# Designing an antibody against an NFACT RNA-binding domain

The target is an NFACT RNA-binding domain-containing protein from a viral metagenome: MKTLYIDNYTYRIGANAKENDQLIESSDKLDTWFHLDDLPSCHGIINCPIDKLSKQIIYLCAINIKKNSKFKKICNVKVVYTQIENIKKTDKLGEVQLLKKCKTILV

The starting antibody Fv, with heavy chain (HC) and light chain (LC) each numbered sequentially: VH: QVHLQQSGAELLRPGTSVKMSCKASGYNFTKYFIGWTKQRPGHGLEWIGDIAPKYGIANYNEKFKGKATLTADKSSSTAYMQFSSLTSEDSAIYYCARPRDYYDGDDVNAYWGQGTSVTVSS VL: DIILTQDELSNPVTSGESVSISCRSSKSLVNDLGNNKLNWFLQRPGQSPQLLIYLASDRASGVSDRFSGSGSGTDFTLEISRVKAEDVGVYYCQQDNDEPYTFGGGTKLEIK

The predicted pose of the binder on its target:
Amino acid sequence: MKTLYIDNYTYRIGANAKENDQLIESSDKLDTWFHLDDLPSCHGIINCPIDKLSKQIIYLCAINIKKNSKFKKICNVKVVYTQIENIKKTDKLGEVQLLKKCKTILV
Amino acid sequence: QVHLQQSGAELLRPGTSVKMSCKASGYNFTKYFIGWTKQRPGHGLEWIGDIAPKYGIANYNEKFKGKATLTADKSSSTAYMQFSSLTSEDSAIYYCARPRDYYDGDDVNAYWGQGTSVTVSS
Amino acid sequence: DIILTQDELSNPVTSGESVSISCRSSKSLVNDLGNNKLNWFLQRPGQSPQLLIYLASDRASGVSDRFSGSGSGTDFTLEISRVKAEDVGVYYCQQDNDEPYTFGGGTKLEIK
Repeated sequence: MKTLYIDNYTYRIGANAKENDQLIESSDKLDTWFHLDDLPSCHGIINCPIDKLSKQIIYLCAINIKKNSKFKKICNVKVVYTQIENIKKTDKLGEVQLLKKCKTILV
Repeated sequence: QVHLQQSGAELLRPGTSVKMSCKASGYNFTKYFIGWTKQRPGHGLEWIGDIAPKYGIANYNEKFKGKATLTADKSSSTAYMQFSSLTSEDSAIYYCARPRDYYDGDDVNAYWGQGTSVTVSS
Repeated sequence: DIILTQDELSNPVTSGESVSISCRSSKSLVNDLGNNKLNWFLQRPGQSPQLLIYLASDRASGVSDRFSGSGSGTDFTLEISRVKAEDVGVYYCQQDNDEPYTFGGGTKLEIK
């Protein structure tokens, strides 16, 4: 589990499928979740509602997900982000389903 | 079921080139890297590089830069590796491989092709 | 480049016994997330490598619980309990922490 402190918020990144599930389970429904769009990725969660996040914080959260992936050297990788209430865990450890269209950022 | 089917054995002359293929099936080809590994008798296993088919971008072991060229064709779900300026030291078995499950984000290769034998002789 | 050192087994192993295979790394294999990026493969005669253990201690899908991995940082061990004829082959440790990714020299398991 990696922890970053960003302004007054805590950003946590799961190191494996088990930690990713645990992180989702322990998070508030309004916390913001980050993941590579339709690519293998760890999960990042910041304890802040999405509408309270600045563009700079969104970028920082997104780049740290890419940085901890196999895609770290690739430019303009799409990262999806949404609030925890808009994702649903599947029966596969570390896998989630998006319940609605989510915001994206290129990093 | 995830399957990687590699092209057949090659017998080649020094100084020529070879292009071998790795056809993927049973999964979404664009979601996972394809890695390439060299095995010579008595020299163990060497990582050559990997390619992200979605982006067409390859990452190489410095030892193989300029020697190996990795490409991918999304329409045929096939990865390719080309070796140039062949020497007897290029005689080896070459494997393609795909990482573990998408949702883990883990990089270790779990699905391996059957290997392509390359023999370089004068 | 990270060098992985594997010891040779001194003697063929008796079927049903346990065996330990070591792997030592020239550099810590702990990544920024706290994972030990050390993997174990078995290559049976004439076959492609088969993933046994990833992240030092996690068994790959379909791998017998007779295989267990342990260790952290620079020192790692693969344990094989109740060795069977199907376990014959060469065992490689491999690191995917730092590029270039590297393999150990292999440890050959033979049954007498």

All structures and binding effects here are computed predictions, not measurements.

1. Q: LC E99, in CDR-L3, forms a salt bridge with target K73. What does LC E99W do? A: Predicted affinity decreases, so the starting sequence remains the working design. Tryptophan lies against target K70 and K73, but that contact apparently cannot make up for the lost charge pair.

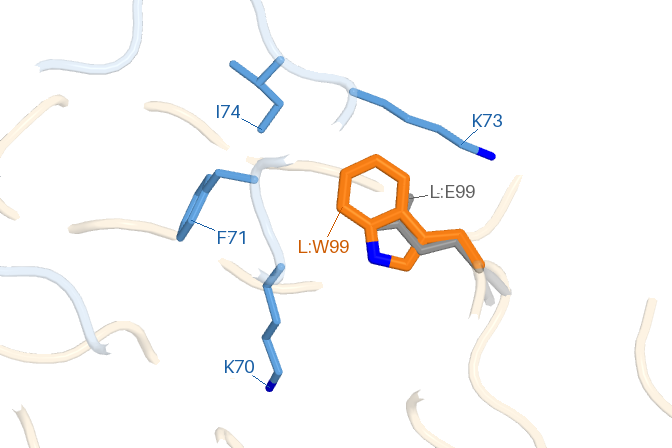
LC E99W near target K70 and K73, with the old binder overlaid on the new pose (old side chain gray, new orange, target blue). In every panel, a dashed line is a polar contact in that particular model; the text counts only contacts that most of the models share.

2. Q: LC L33, in CDR-L1, nestles among target K2, I13, A15 and N68. How does LC L33Y fare? A: The predicted loss is large, and leucine stays. The variant cannot be placed reliably on the target; the rigid ring may be too bulky here.

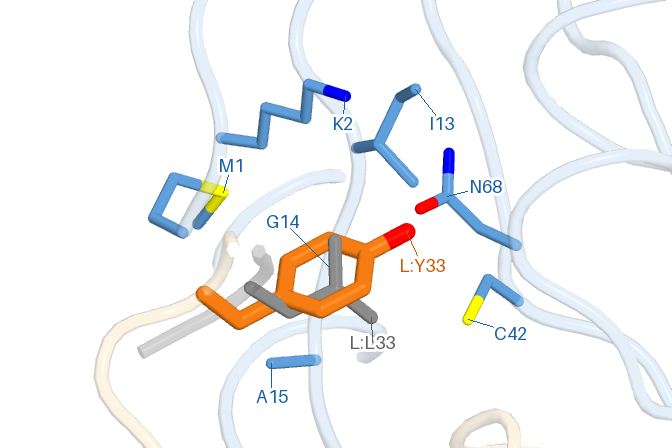
LC L33Y with target K2, I13, A15 and N68.

3. Q: What about LC L33K, replacing the same leucine with a flexible, charged chain? A: It too is predicted to bind much more weakly and is dropped. The binding geometry is again uncertain, though a positive charge beside target K2 is plausibly unwelcome.

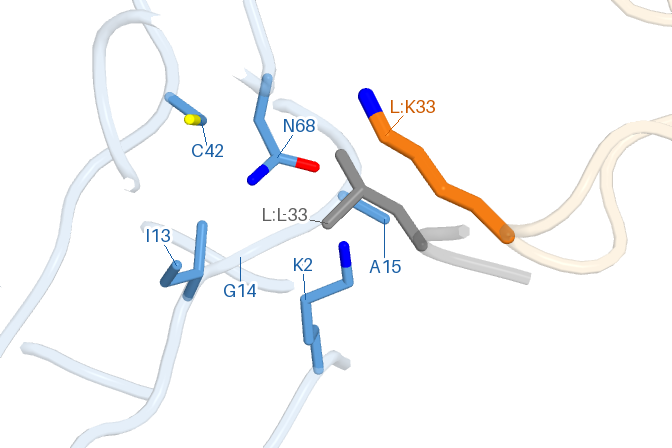
LC L33K with target K2, I13, A15 and N68.

4. Q: HC Y55, in CDR-H2, rests on target L39, F71 and I74. What happens when HC Y55F removes its hydroxyl? A: Predicted affinity increases, and this becomes the working design. The ring keeps the same neighbours, although LC N35 loses some packing with target A15. Such an oily patch probably prefers a ring with no polar group to accommodate.

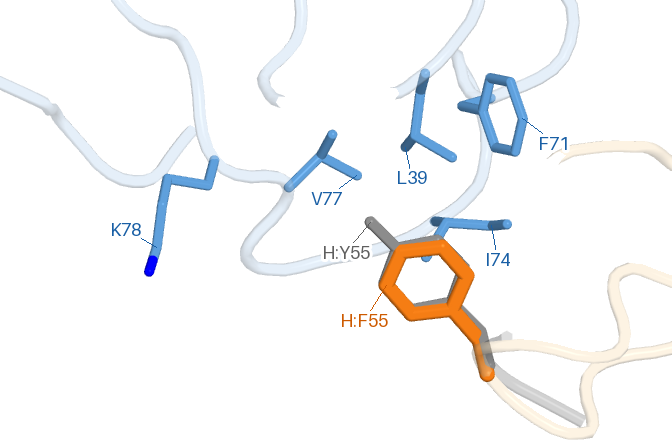
HC Y55F with target L39, F71 and I74.

5. Q: HC D107, in CDR-H3, leans against target K70. What follows from HC D107G? A: The variant comes out ahead in the prediction, and the working design now carries both changes. Glycine only grazes target K70. The aspartate was making no salt bridge there, so removing it may relieve crowding or let the loop settle at little cost.

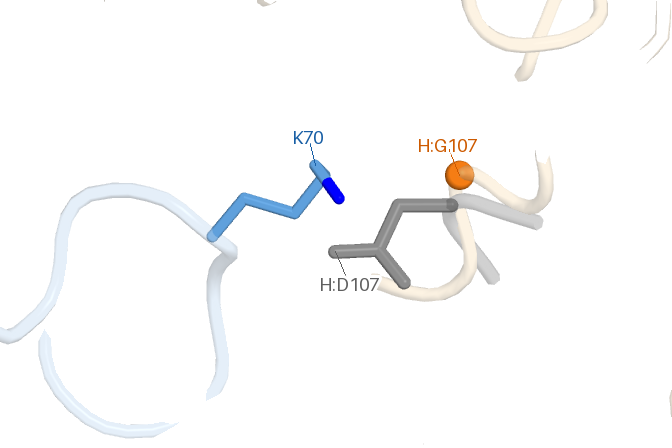
HC D107G beside target K70.

6. Q: HC Y103, in CDR-H3, contacts target K92, G94 and E95, while its backbone hydrogen-bonds to target N20. Does HC Y103F make a difference? A: Predicted affinity is essentially unchanged, and tyrosine stays. Phenylalanine preserves these contacts, and the HC G107 backbone gains a hydrogen bond to target K70. The hydroxyl seems dispensable.

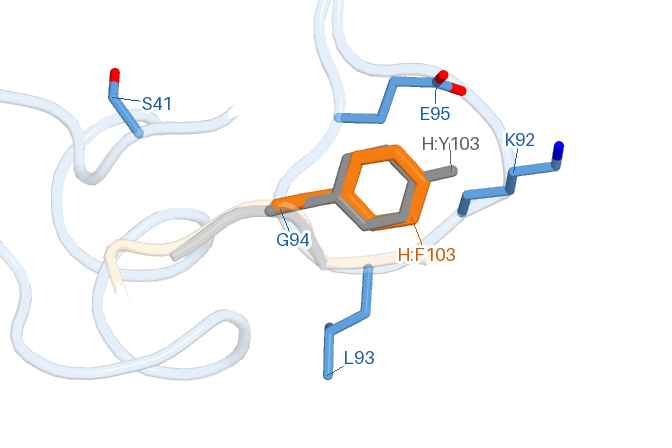
HC Y103F with target K92, G94 and E95.

7. Q: LC E99D shortens the acid that pairs with target K73. How does it compare? A: Predicted affinity decreases sharply, so glutamate is kept. The salt bridge survives, and others form from HC K31 to target D38 and HC D50 to target K70, while HC K31 leaves target P40. A shorter reach might strain the fit, but the contacts do not explain so large a drop.

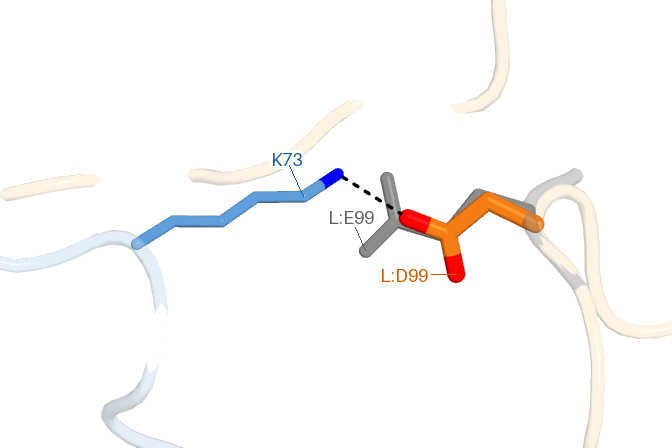
LC E99D beside target K73.

8. Q: In the working design, HC K31 of CDR-H1 lies against target P40. What is the effect of HC K31G? A: A large predicted loss rules it out. Glycine hardly reaches target D38, L39 or P40, and HC Y103 loses its hydrogen bond to target N20. The long lysine chain probably helps seat the binder.

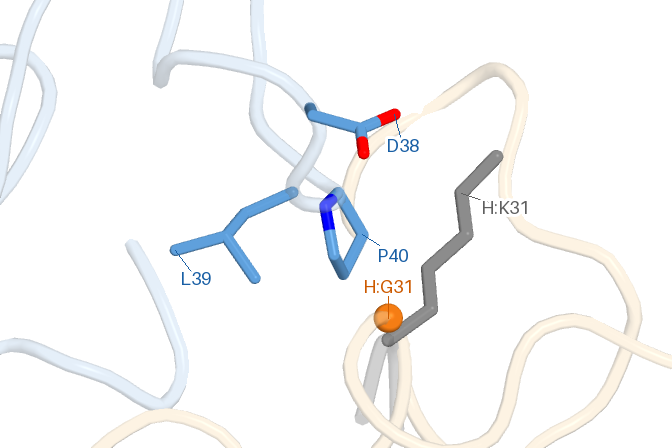
HC K31G with target D38, L39 and P40.

9. Q: HC F33, also in CDR-H1, sits against target K70 and F71. Where does HC F33M land? A: The prediction is about level, and the working design stands. Methionine touches the same residues, and HC A52 now meets target F71. A sizeable nonpolar side chain seems sufficient, aromatic or not.

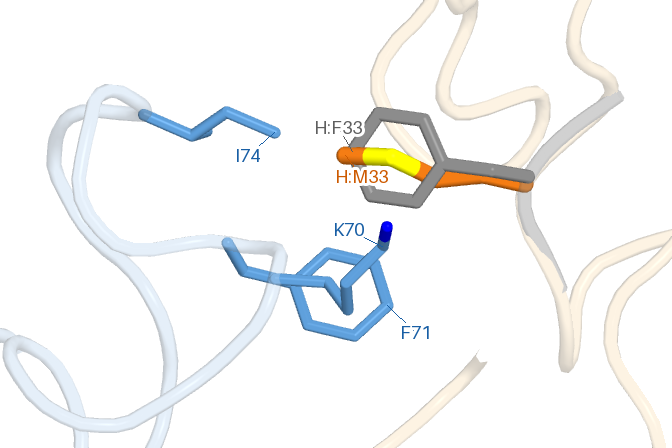
HC F33M with target K70, F71 and I74.

10. Q: HC Y102, in CDR-H3, presses against target P40. What does HC Y102F bring? A: This variant is predicted to bind more weakly and is set aside. Phenylalanine only brushes the proline, and new contacts elsewhere, including HC D104 with target A17, do not compensate. The hydroxyl may extend or position the ring's contact.

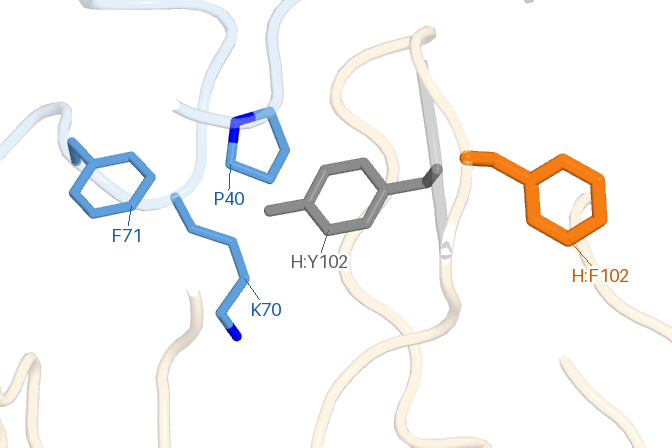
HC Y102F with target P40, K70 and F71.

11. Q: HC G107 just skims target K70. What if HC G107L adds a nonpolar side chain? A: The variant comes out far behind in the prediction, so glycine remains. Leucine does contact target K70, but HC K31 loses target P40 and HC Y103 loses its bond to target N20. As with aspartate, a side chain here may hinder the loop's fit.

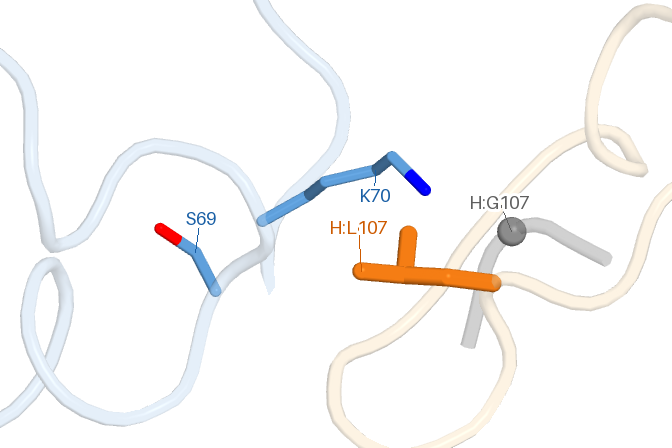
HC G107L with target S69 and K70.

12. Q: LC L33 now touches target K2, A15 and N68. How does the smaller residue in LC L33T do? A: Predicted affinity falls steeply, and the change is discarded. Of those neighbours, threonine reaches only target A15. Together with tyrosine and lysine, this suggests a site that needs both leucine's size and its nonpolar character.

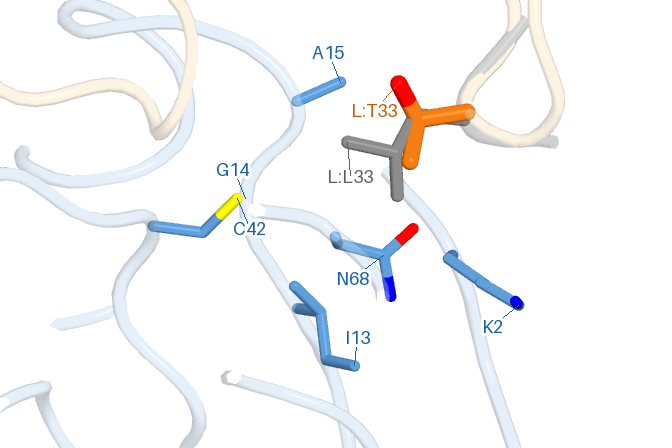
LC L33T with target K2, A15 and N68.

13. Q: HC G105, in CDR-H3, makes faint contact with target S41, C42 and N68. What comes of HC G105R? A: It is predicted to bind far more weakly and is not adopted. Arginine meets target N68 and S69 but brings its positive charge near target K72, and HC K31 slips off target P40. Repulsion and bulk may both contribute.

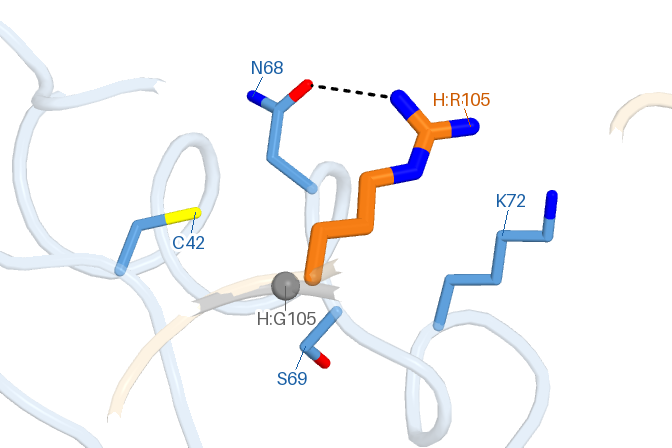
HC G105R with target N68, S69 and K72.

14. Q: And HC G105Y, which puts an uncharged ring in place of that glycine near target C42? A: Again the predicted loss is large, and glycine stays. Tyrosine touches target A15 and C42, while HC K31 once more loses target P40. Charge alone cannot explain both results; the loop probably needs glycine's small size or backbone freedom.

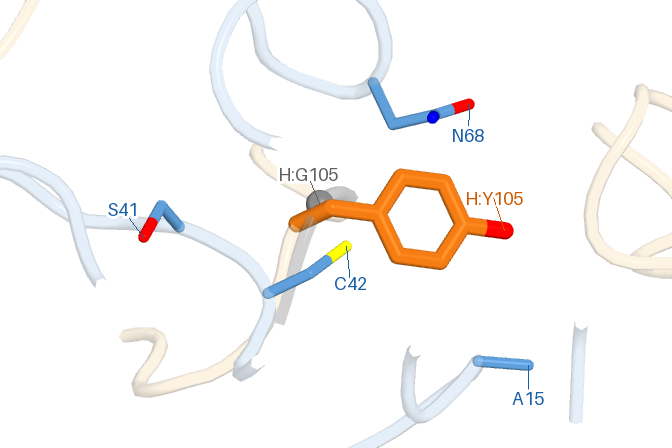
HC G105Y with target A15, S41, C42 and N68.

15. Q: HC F55 covers target L39, F71 and I74. What does HC F55Y do, restoring the hydroxyl with HC G107 now present? A: Predicted affinity decreases greatly, so phenylalanine is retained. In a shifted pose, tyrosine keeps only target L39 of those neighbours, and HC Y103 loses target K92. This supports a nonpolar preference, though tyrosine's fuller contact in the starting design suggests that context matters too.

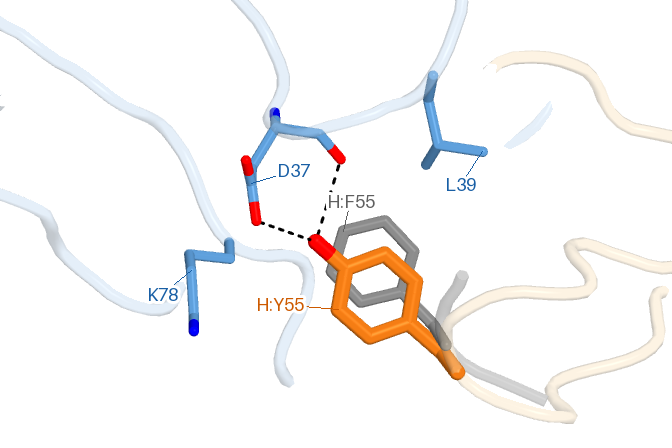
HC F55Y near target D37, L39 and K78, with the old binder overlaid on the new pose.

16. Q: How does HC F33R fare in place of the ring against target K70 and F71? A: It falls well behind in the prediction and is dropped. Arginine keeps both contacts and hydrogen-bonds to the target K70 backbone, but HC Y103 loses its bond to target N20. Since methionine is tolerated, the likely problem is a charged group in a spot suited to nonpolar packing.

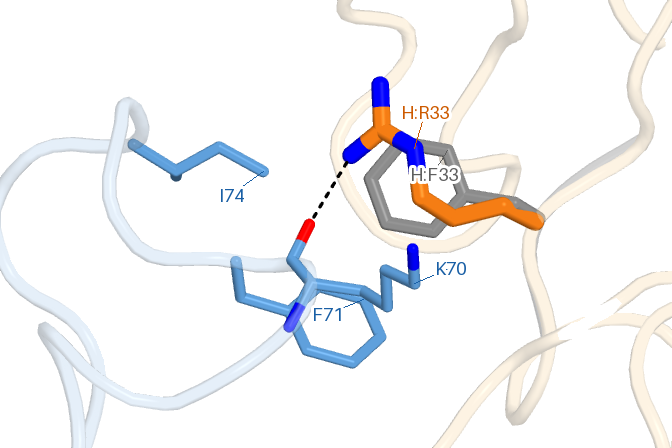
HC F33R with target K70, F71 and I74.

17. Q: What happens when HC K31Q swaps the lysine on target P40 for a neutral amide? A: The result is a predicted loss, milder than with glycine, and lysine stays. Glutamine hydrogen-bonds to target D38, including its backbone, but gives up the proline contact. Lysine's length, and perhaps its charge near that aspartate, seem to serve better.

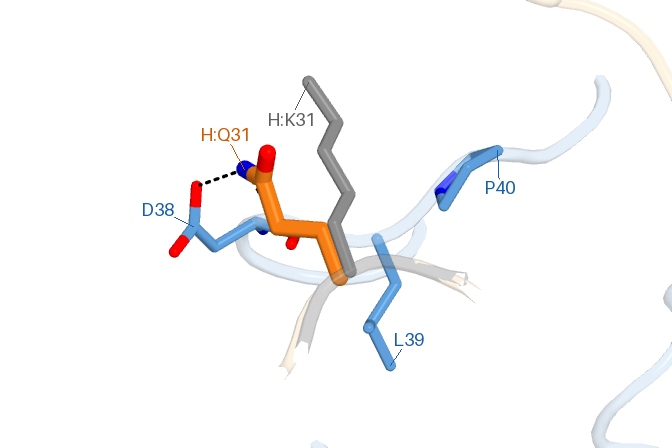
HC K31Q with target D38, L39 and P40.

The best design overall carries HC Y55F and HC D107G. It has a confidently modelled interface and is predicted to bind much more tightly than the start.

Its sequence: VH: QVHLQQSGAELLRPGTSVKMSCKASGYNFTKYFIGWTKQRPGHGLEWIGDIAPKFGIANYNEKFKGKATLTADKSSSTAYMQFSSLTSEDSAIYYCARPRDYYDGDGVNAYWGQGTSVTVSS VL: DIILTQDELSNPVTSGESVSISCRSSKSLVNDLGNNKLNWFLQRPGQSPQLLIYLASDRASGVSDRFSGSGSGTDFTLEISRVKAEDVGVYYCQQDNDEPYTFGGGTKLEIK

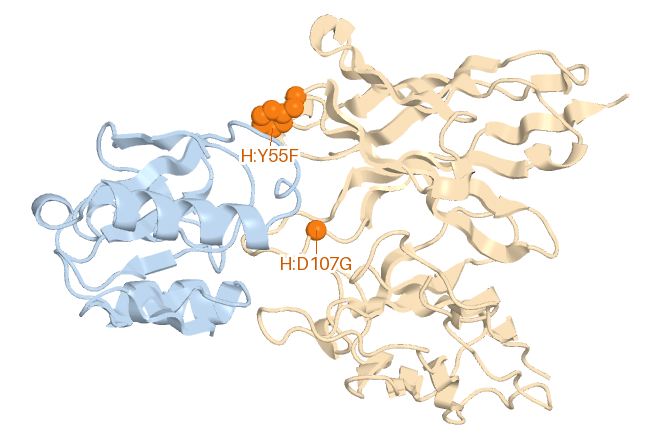
The final complex, with the target pale blue, the binder pale orange and the changed side chains as orange spheres.

So what does this target want? The predictions favor nonpolar cover for the patch around target L39, F71 and I74: phenylalanine at HC 55, alongside HC I57, and phenylalanine or methionine at HC 33. Target P40 is best served by lysine at HC 31 and tyrosine at HC 102, with HC Y32 also in contact. HC 103 takes either tyrosine or phenylalanine against target K92, G94 and E95. On the light chain, the predictions favor leucine at LC 33, among target K2, A15 and N68, and glutamate at LC 99, opposite target K73.

They disfavor replacing the glycines at HC 105 and HC 107 with the larger residues tried, putting positive charge at HC 33 or LC 33, and shortening the acid at LC 99. Extra salt bridges and hydrogen bonds appear in several variants predicted to bind more weakly, so they are a poor reason to disturb packing that already fits.